# Editing an antibody Fv against ribosomal protein L18e

The target is large subunit ribosomal protein L18e from Caldiarchaeum subterraneum.

Target sequence: MQAEITIRKLGGKTRFAKRLLKELRRSRRSTREVNISRLQRNTMDNEVVFVPGKVLGQGSLTKKLTVGAFSFSQSAIQKIQKAGGRALLLEEFLREFGKGSGVRIIG

Starting Fv, numbered sequentially along each chain: VH: QVQLVQSGAEVKKPGASVKVSCKAFGYRFTTYPIHWVRQAPGQGLEWVGWIFPQTGVTNYAQKFQGRVTMTRDTSISTAYMELSRLRSDDTAVYYCAREKPGSYALGIWGQGTMVTVSS VL: DIQMTQSPSSVSASVGDRVTIACRASESVNKNLNWYQQRPGKAPQLLIYAASNLQSGVPSRFSGSGSGTDFTLTINSLQPEDFATYYCQQSYSRPDTFGGGTKLEIK

A model of the two together, with the target as the first chain:
Amino acid sequence: MQAEITIRKLGGKTRFAKRLLKELRRSRRSTREVNISRLQRNTMDNEVVFVPGKVLGQGSLTKKLTVGAFSFSQSAIQKIQKAGGRALLLEEFLREFGKGSGVRIIG
Amino acid sequence: QVQLVQSGAEVKKPGASVKVSCKAFGYRFTTYPIHWVRQAPGQGLEWVGWIFPQTGVTNYAQKFQGRVTMTRDTSISTAYMELSRLRSDDTAVYYCAREKPGSYALGIWGQGTMVTVSS
Amino acid sequence: DIQMTQSPSSVSASVGDRVTIACRASESVNKNLNWYQQRPGKAPQLLIYAASNLQSGVPSRFSGSGSGTDFTLTINSLQPEDFATYYCQQSYSRPDTFGGGTKLEIK
């Protein structure tokens, strides 16, 4: 599985990588969906978060967030970027935050 | 080699518009946002705004809201900044810069474009 | 907007000296504080990101410290190429804002 290989390669044997592998397997059976409104309610400015699922565009975001996820809707990407943050797919996220230090999982 | 190459110097009259280009080399243009920062002669650095080339999403400093437009052409890996209704205090060097991966710091800078607004 | 105040605005020093430049934010920017060097007639160059991390290729005589509102850039054993203007910049909240700069001149 390409995503699983990427997690092992870039995340190593960290607790974060092990958590992502668990969530990846769960997500395949029951895709988790997290709307922008949930990010707004459950985060603080400048947090780095990972959503083990798909981020959808419902709601408003004013918080600047670095958001990783398995996937994003187009509107979710635009709202995250408009708030001054970044929307990163798994590989990009792991290249920058692969050790998981300071990363919060939402979902 | 990663670099940003900007268009040449411009001389404009008050009330005109200017459009500065910033061509990216050596990396995937759509991956990283491009910031625009200006510096008036003998002065400090002032953030103008940014654009995400993937989506075209922009953020502008309030000072420039309504006068600045940032665009891009992904087919030629080029970002643009247009400033309208120019005033003499818009005279500055305009820089484009790319974010450092894993950070919001500005890791790669263009060489700058001098824009002179003279009556 | 978060205001960034640098001090001193200029400093005269000799080759071999230690110089410390201060940067203060009007509100907390956590560790989202970056330092740039600008030599005369050149574009700025990133020196330090996230308060204390050296950019690739930056000599170890440069160091940064601080968190929250108070930050310092220290240059140990000044070299001739270090005579330049130095800017801090917060990247915590949009718009990103820069300090007024510190011009480092040869004595």

Every structure and binding effect described here is a computational prediction, not a measurement.

## CDR-H3 and CDR-H1

VH p.Ser103Val is probably a neutral change. Serine and valine at this CDR-H3 position both only graze target Arg86, so the added hydrophobic surface seems to have little to rest against. The starting design remains the parent, the design on which the next edit is made.

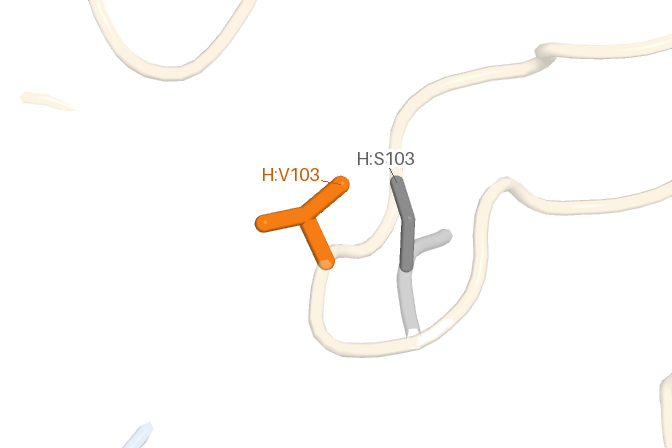
VH p.Ser103Val, with the old side chain in gray and the new in orange; target residues, blue in other close-ups, are too distant to draw. These views use one predicted model apiece and draw its polar contacts as dashes; only those that persist from model to model count as bonds in the text.

The VH p.Glu99Gln variant's engagement with the target likely fades. Neither side chain does more than brush target Arg86, while VL Arg94 loses its hydrogen bond to the backbone of target Gly84. Perhaps glutamine gives up a weak attraction to the arginine without offering any packing in return.

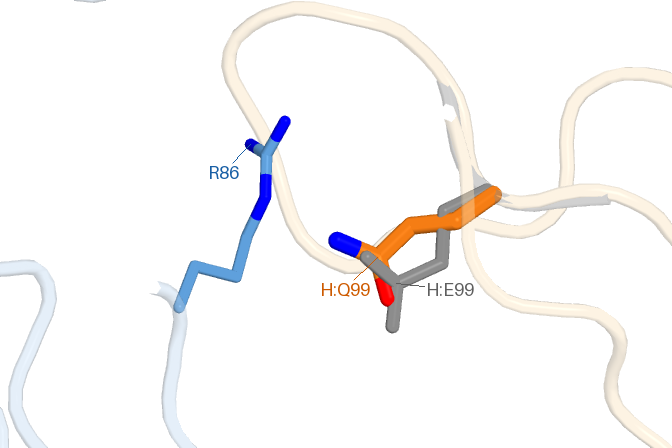
VH p.Glu99Gln beside target Arg86.

VH p.Tyr104Arg is predicted to render the binder far less potent. The parent's tyrosine lies against target Lys64, Gly85 and Arg86 and hydrogen-bonds to Thr66, whereas the variant cannot be placed reliably. Losing the ring and bringing a positive charge between two basic residues are both plausible causes.

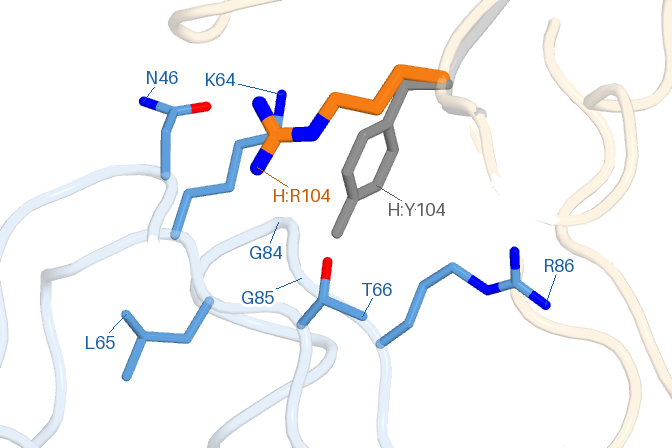
VH p.Tyr104Arg laid onto the parent's pose, near target Lys64, Thr66 and Arg86.

Let's talk about VH p.Pro101Thr: it isn't expected to change binding. Threonine settles against target Glu96, which proline hardly reaches. Elsewhere, VH Phe52 and VL Tyr92 gain packing and VL Arg94 swaps hydrogen-bond partners, but the rearrangement brings no clear benefit.

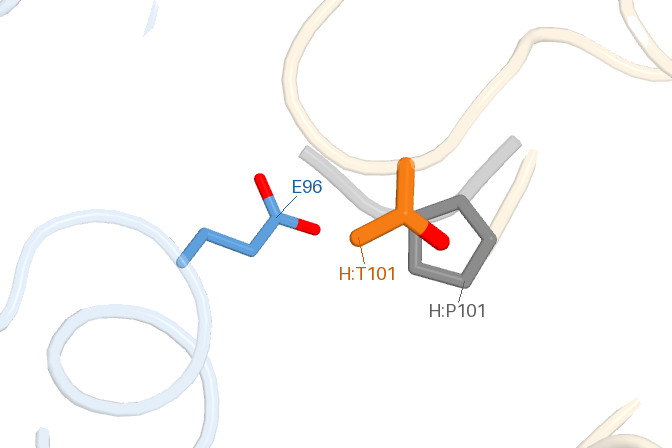
VH p.Pro101Thr beside target Glu96.

VH p.Tyr104Ile probably makes a much worse binder. No dependable pose emerges, which suggests that hydrophobicity alone is insufficient here. Branched isoleucine offers neither a flat face for target Lys64 and Arg86 nor a hydroxyl for target Thr66.

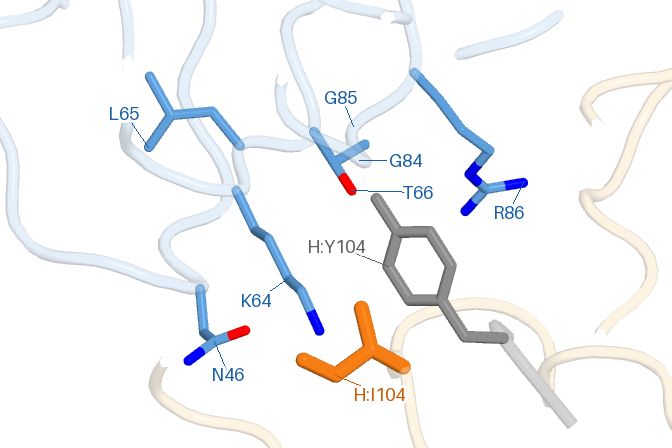
VH p.Tyr104Ile among target residues including Lys64, Thr66 and Arg86.

With VH p.Tyr32Trp, engagement likely intensifies. The CDR-H1 tyrosine only skims target Arg86, but the larger indole rests on both Arg86 and Leu88. VH Pro33 also meets that arginine and VH Glu99 forms a salt bridge with it, although VH Gly102 loses its backbone hydrogen bond to target Glu96. Enclosing the arginine more fully may explain the gain. This variant becomes the parent.

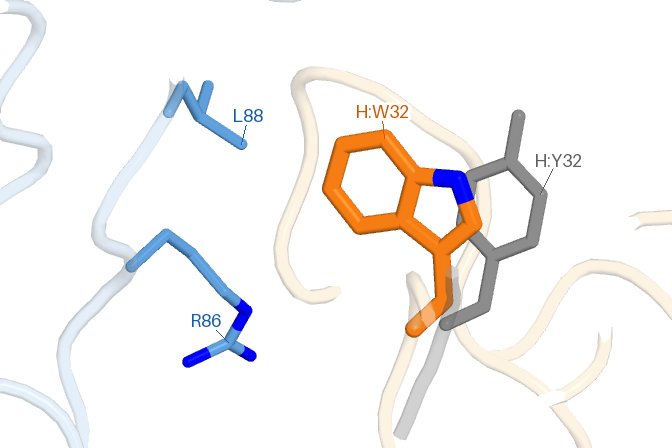
VH p.Tyr32Trp with target Arg86 and Leu88.

VH p.Tyr104Trp lowers the binder's predicted potency. Tryptophan keeps the packing against target Lys64 and Arg86 and adds Leu65 and Gly85, but hydrogen-bonds to Asn46 instead of Thr66. VL Arg94 also moves close to the like-charged target Lys64. An aromatic ring seems enough to preserve a pose, with tyrosine's size and hydroxyl fitting better.

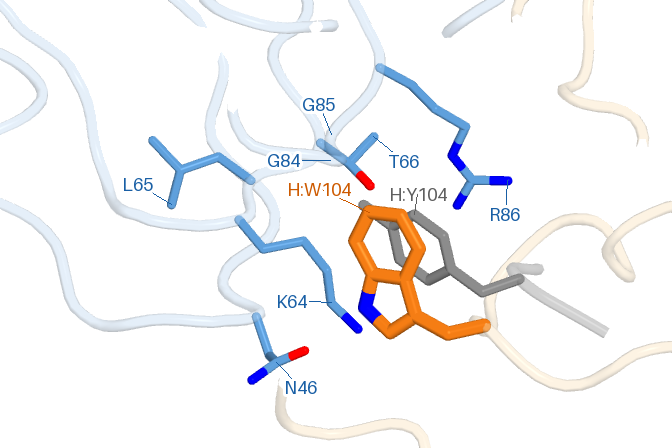
VH p.Tyr104Trp among target residues including Asn46, Lys64, Thr66 and Arg86.

## CDR-H2 and CDR-H1 along the target's helices

Take VH p.Val57Ile, which leaves modelled binding about the same. Both CDR-H2 side chains nestle against target Gln78, Gln81 and Lys82, though neighbouring VH Thr55 slips off Gln78. The aliphatic parts of these polar target residues apparently accept either branched hydrophobe.

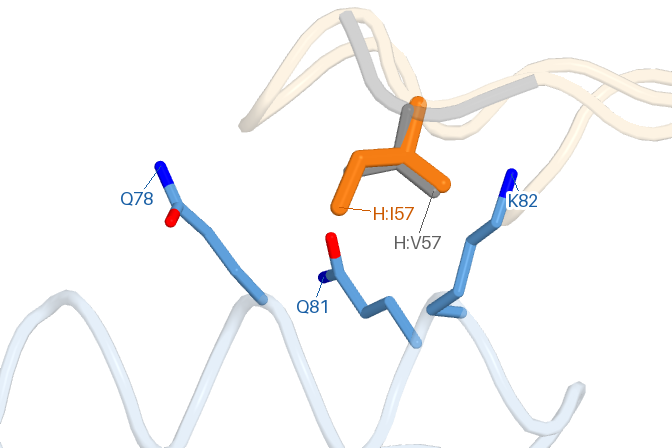
VH p.Val57Ile with target Gln78, Gln81 and Lys82.

VH p.Thr31Tyr probably gives a worse binder. The ring packs against target Glu92, which threonine scarcely meets, and some hydrogen bonds return elsewhere. However, VH Trp32 leaves target Leu88, and target Arg86 loses both the VH Glu99 salt bridge and the VH Tyr104 packing. Those losses appear to outweigh the gains.

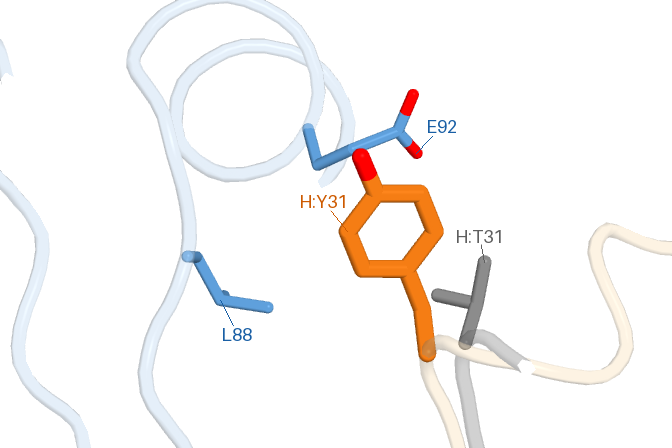
VH p.Thr31Tyr with target Leu88 and Glu92.

The VH p.Thr58Arg variant's engagement likely remains steady. Threonine's backbone hydrogen-bonds to target Lys82, while arginine makes no lasting contact with the target. That bond therefore looks dispensable.

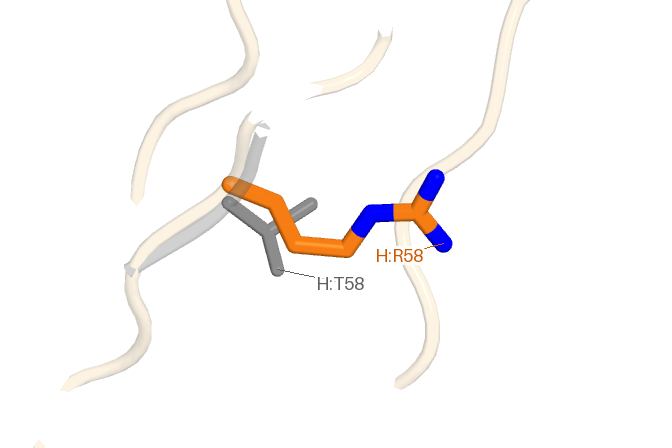
VH p.Thr58Arg, with no target residue near enough to draw.

## CDR-L3 and CDR-H3 around target Lys64

VL p.Ser91Arg is expected to render the binder less potent. The backbone hydrogen bond from this CDR-L3 position to target Lys64 survives, but a positive side chain now sits near the lysine. VH Trp32 also loses target Leu88, and VH Glu99 and VH Tyr104 lose their hold on target Arg86. Repulsion and bulk may both contribute.

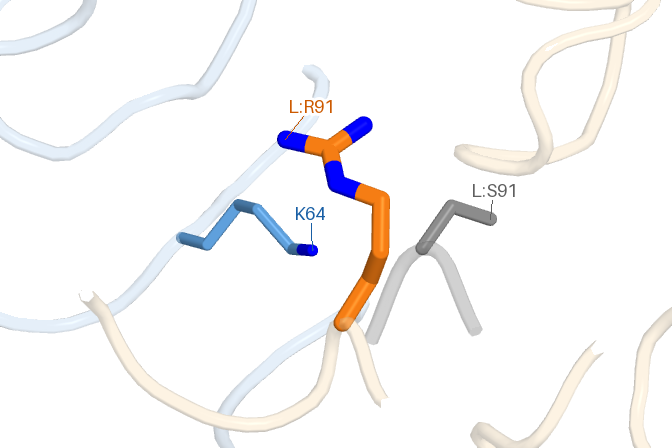
VL p.Ser91Arg beside target Lys64.

Now consider VL p.Ser91Trp: it badly hurts predicted binding. The backbone bond to target Lys64 again persists, and only the packing of VH Pro33 against target Arg86 disappears, which hardly explains so large a drop. Since tryptophan is uncharged, limited room is a reasonable guess for both edits here.

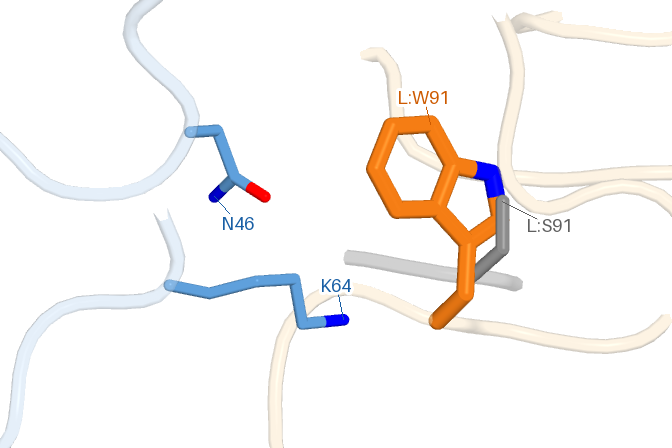
VL p.Ser91Trp with target Asn46 and Lys64.

VH p.Tyr104Asn probably yields a far worse binder. The model finds no trustworthy placement for it. Asparagine can form hydrogen bonds, but is presumably too short to reach target Thr66 or to replace the ring against target Lys64 and Arg86.

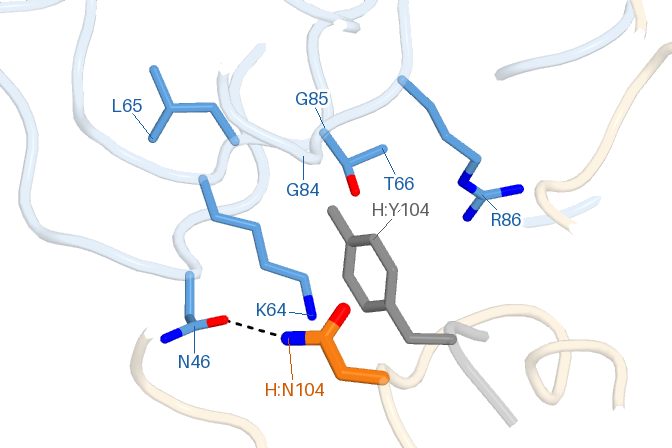
VH p.Tyr104Asn among target residues including Lys64, Thr66 and Arg86.

## CDR-H2 around target Gln81

With VH p.Gln54Arg, engagement likely fades sharply. Glutamine hydrogen-bonds to target Gln81 in the parent, whereas the variant docks differently, with arginine against target Met44. The longer, charged side chain may fit poorly in the original arrangement.

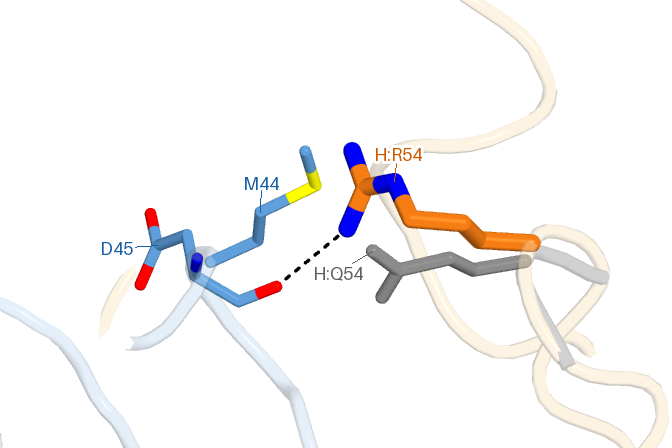
VH p.Gln54Arg near target Met44 and Asp45, with the parent laid onto the variant's pose.

VH p.Val57Ser greatly reduces computed potency. Valine's seat on target Gln78, Gln81 and Lys82 gives way to an uncertain pose. Given that isoleucine is tolerated, this patch seems to need more nonpolar surface than serine supplies.

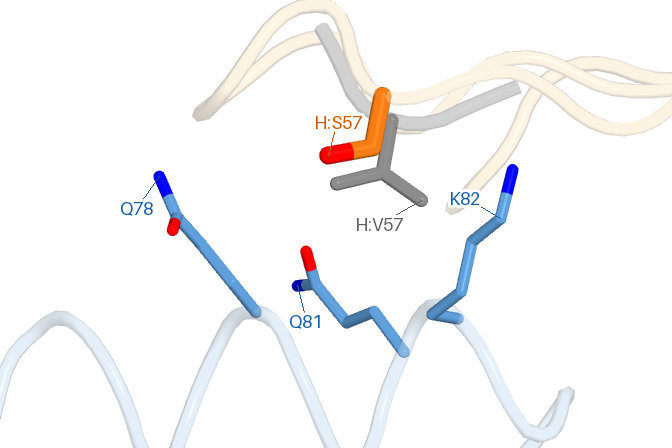
VH p.Val57Ser laid onto the parent's pose, with target Gln78, Gln81 and Lys82.

## Across CDR-H3, CDR-H2 and CDR-L3

Let's talk about VH p.Glu99Ile: it is predicted to help binding. Isoleucine replaces the salt bridge to target Arg86 with packing against the same residue. VH Thr31 gains a backbone hydrogen bond to that arginine and contact with target Glu92. Meanwhile, VH Trp32 trades target Leu88 for Glu96, and VH Pro33 comes off the arginine.

Burying a polar group costs it its bonds to water, so nonpolar packing may be the better bargain here. That would also fit the earlier glutamine, which offers neither charge pairing nor close packing. This variant, retaining VH Trp32, becomes the parent.

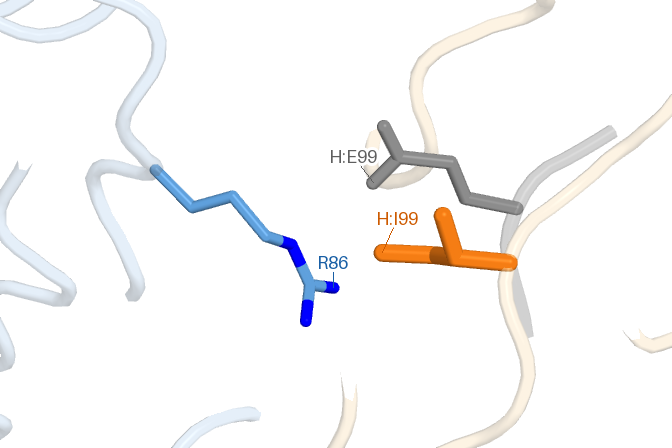
VH p.Glu99Ile beside target Arg86.

VH p.Val57Ile, repeated on this parent, is again probably neutral. Isoleucine keeps valine's contacts with target Gln78, Gln81 and Lys82. VH Thr55 loses its packing with target Gln78, and VH Thr58 its backbone bond to target Lys82, at no evident cost. Valine stays.

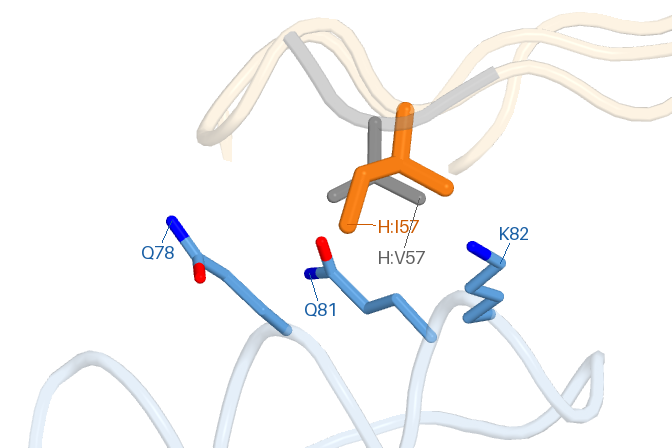
VH p.Val57Ile with target Gln78, Gln81 and Lys82 alongside.

The VL p.Pro95Asn variant's engagement likely intensifies. Neither residue keeps in contact with the target, but the backbone of VL Ser93 now hydrogen-bonds to target Lys64, and VH Tyr104 adds a hydrogen bond to the backbone of target Arg86. Removing proline's constraint may let CDR-L3 and its neighbours settle more favorably. The edit is kept.

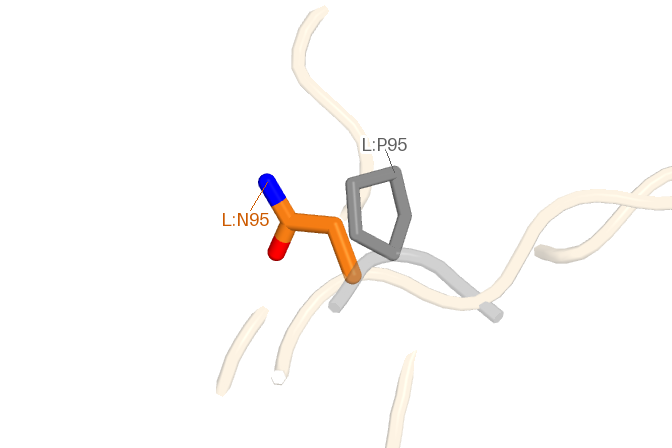
VL p.Pro95Asn, with no target residue close enough to show.

## The whole interface

The best design combines VH p.Tyr32Trp, VH p.Glu99Ile and VL p.Pro95Asn. It is predicted to bind far better than the starting Fv, with a confidently modelled interface.

Final Fv: VH: QVQLVQSGAEVKKPGASVKVSCKAFGYRFTTWPIHWVRQAPGQGLEWVGWIFPQTGVTNYAQKFQGRVTMTRDTSISTAYMELSRLRSDDTAVYYCARIKPGSYALGIWGQGTMVTVSS VL: DIQMTQSPSSVSASVGDRVTIACRASESVNKNLNWYQQRPGKAPQLLIYAASNLQSGVPSRFSGSGSGTDFTLTINSLQPEDFATYYCQQSYSRNDTFGGGTKLEIK

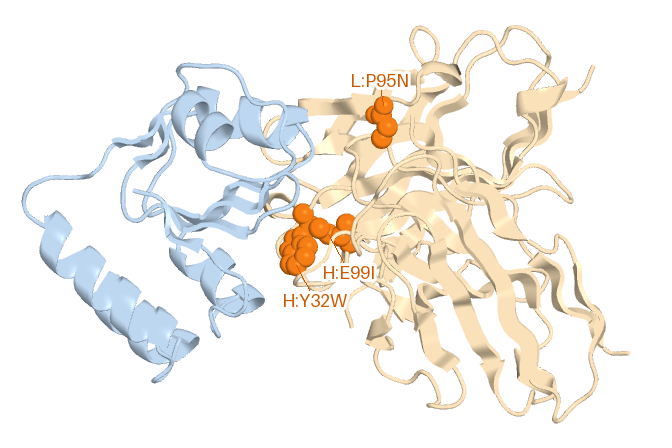
The final complex, with the target pale blue, the binder pale orange and side chains that differ from the start as orange spheres.

The predictions favor surrounding target Arg86 with aromatic and aliphatic side chains: a broad ring at VH Trp32, a branched hydrophobe at VH Ile99, and VH Tyr104, which also reaches target Lys64 and Thr66. Along the target helix bearing Gln78, Gln81 and Lys82, they favor valine or isoleucine at VH position 57 and a neutral hydrogen-bond partner at VH Gln54. Near target Lys64, they favor backbone hydrogen bonds from CDR-L3, with a small VL Ser91 and asparagine in place of VL Pro95.

The same predictions argue against replacing VH Tyr104, especially with a nonaromatic residue. They also advise avoiding bulk at VL position 91, tyrosine at VH position 31, arginine at VH position 54 and a small polar side chain at VH position 57.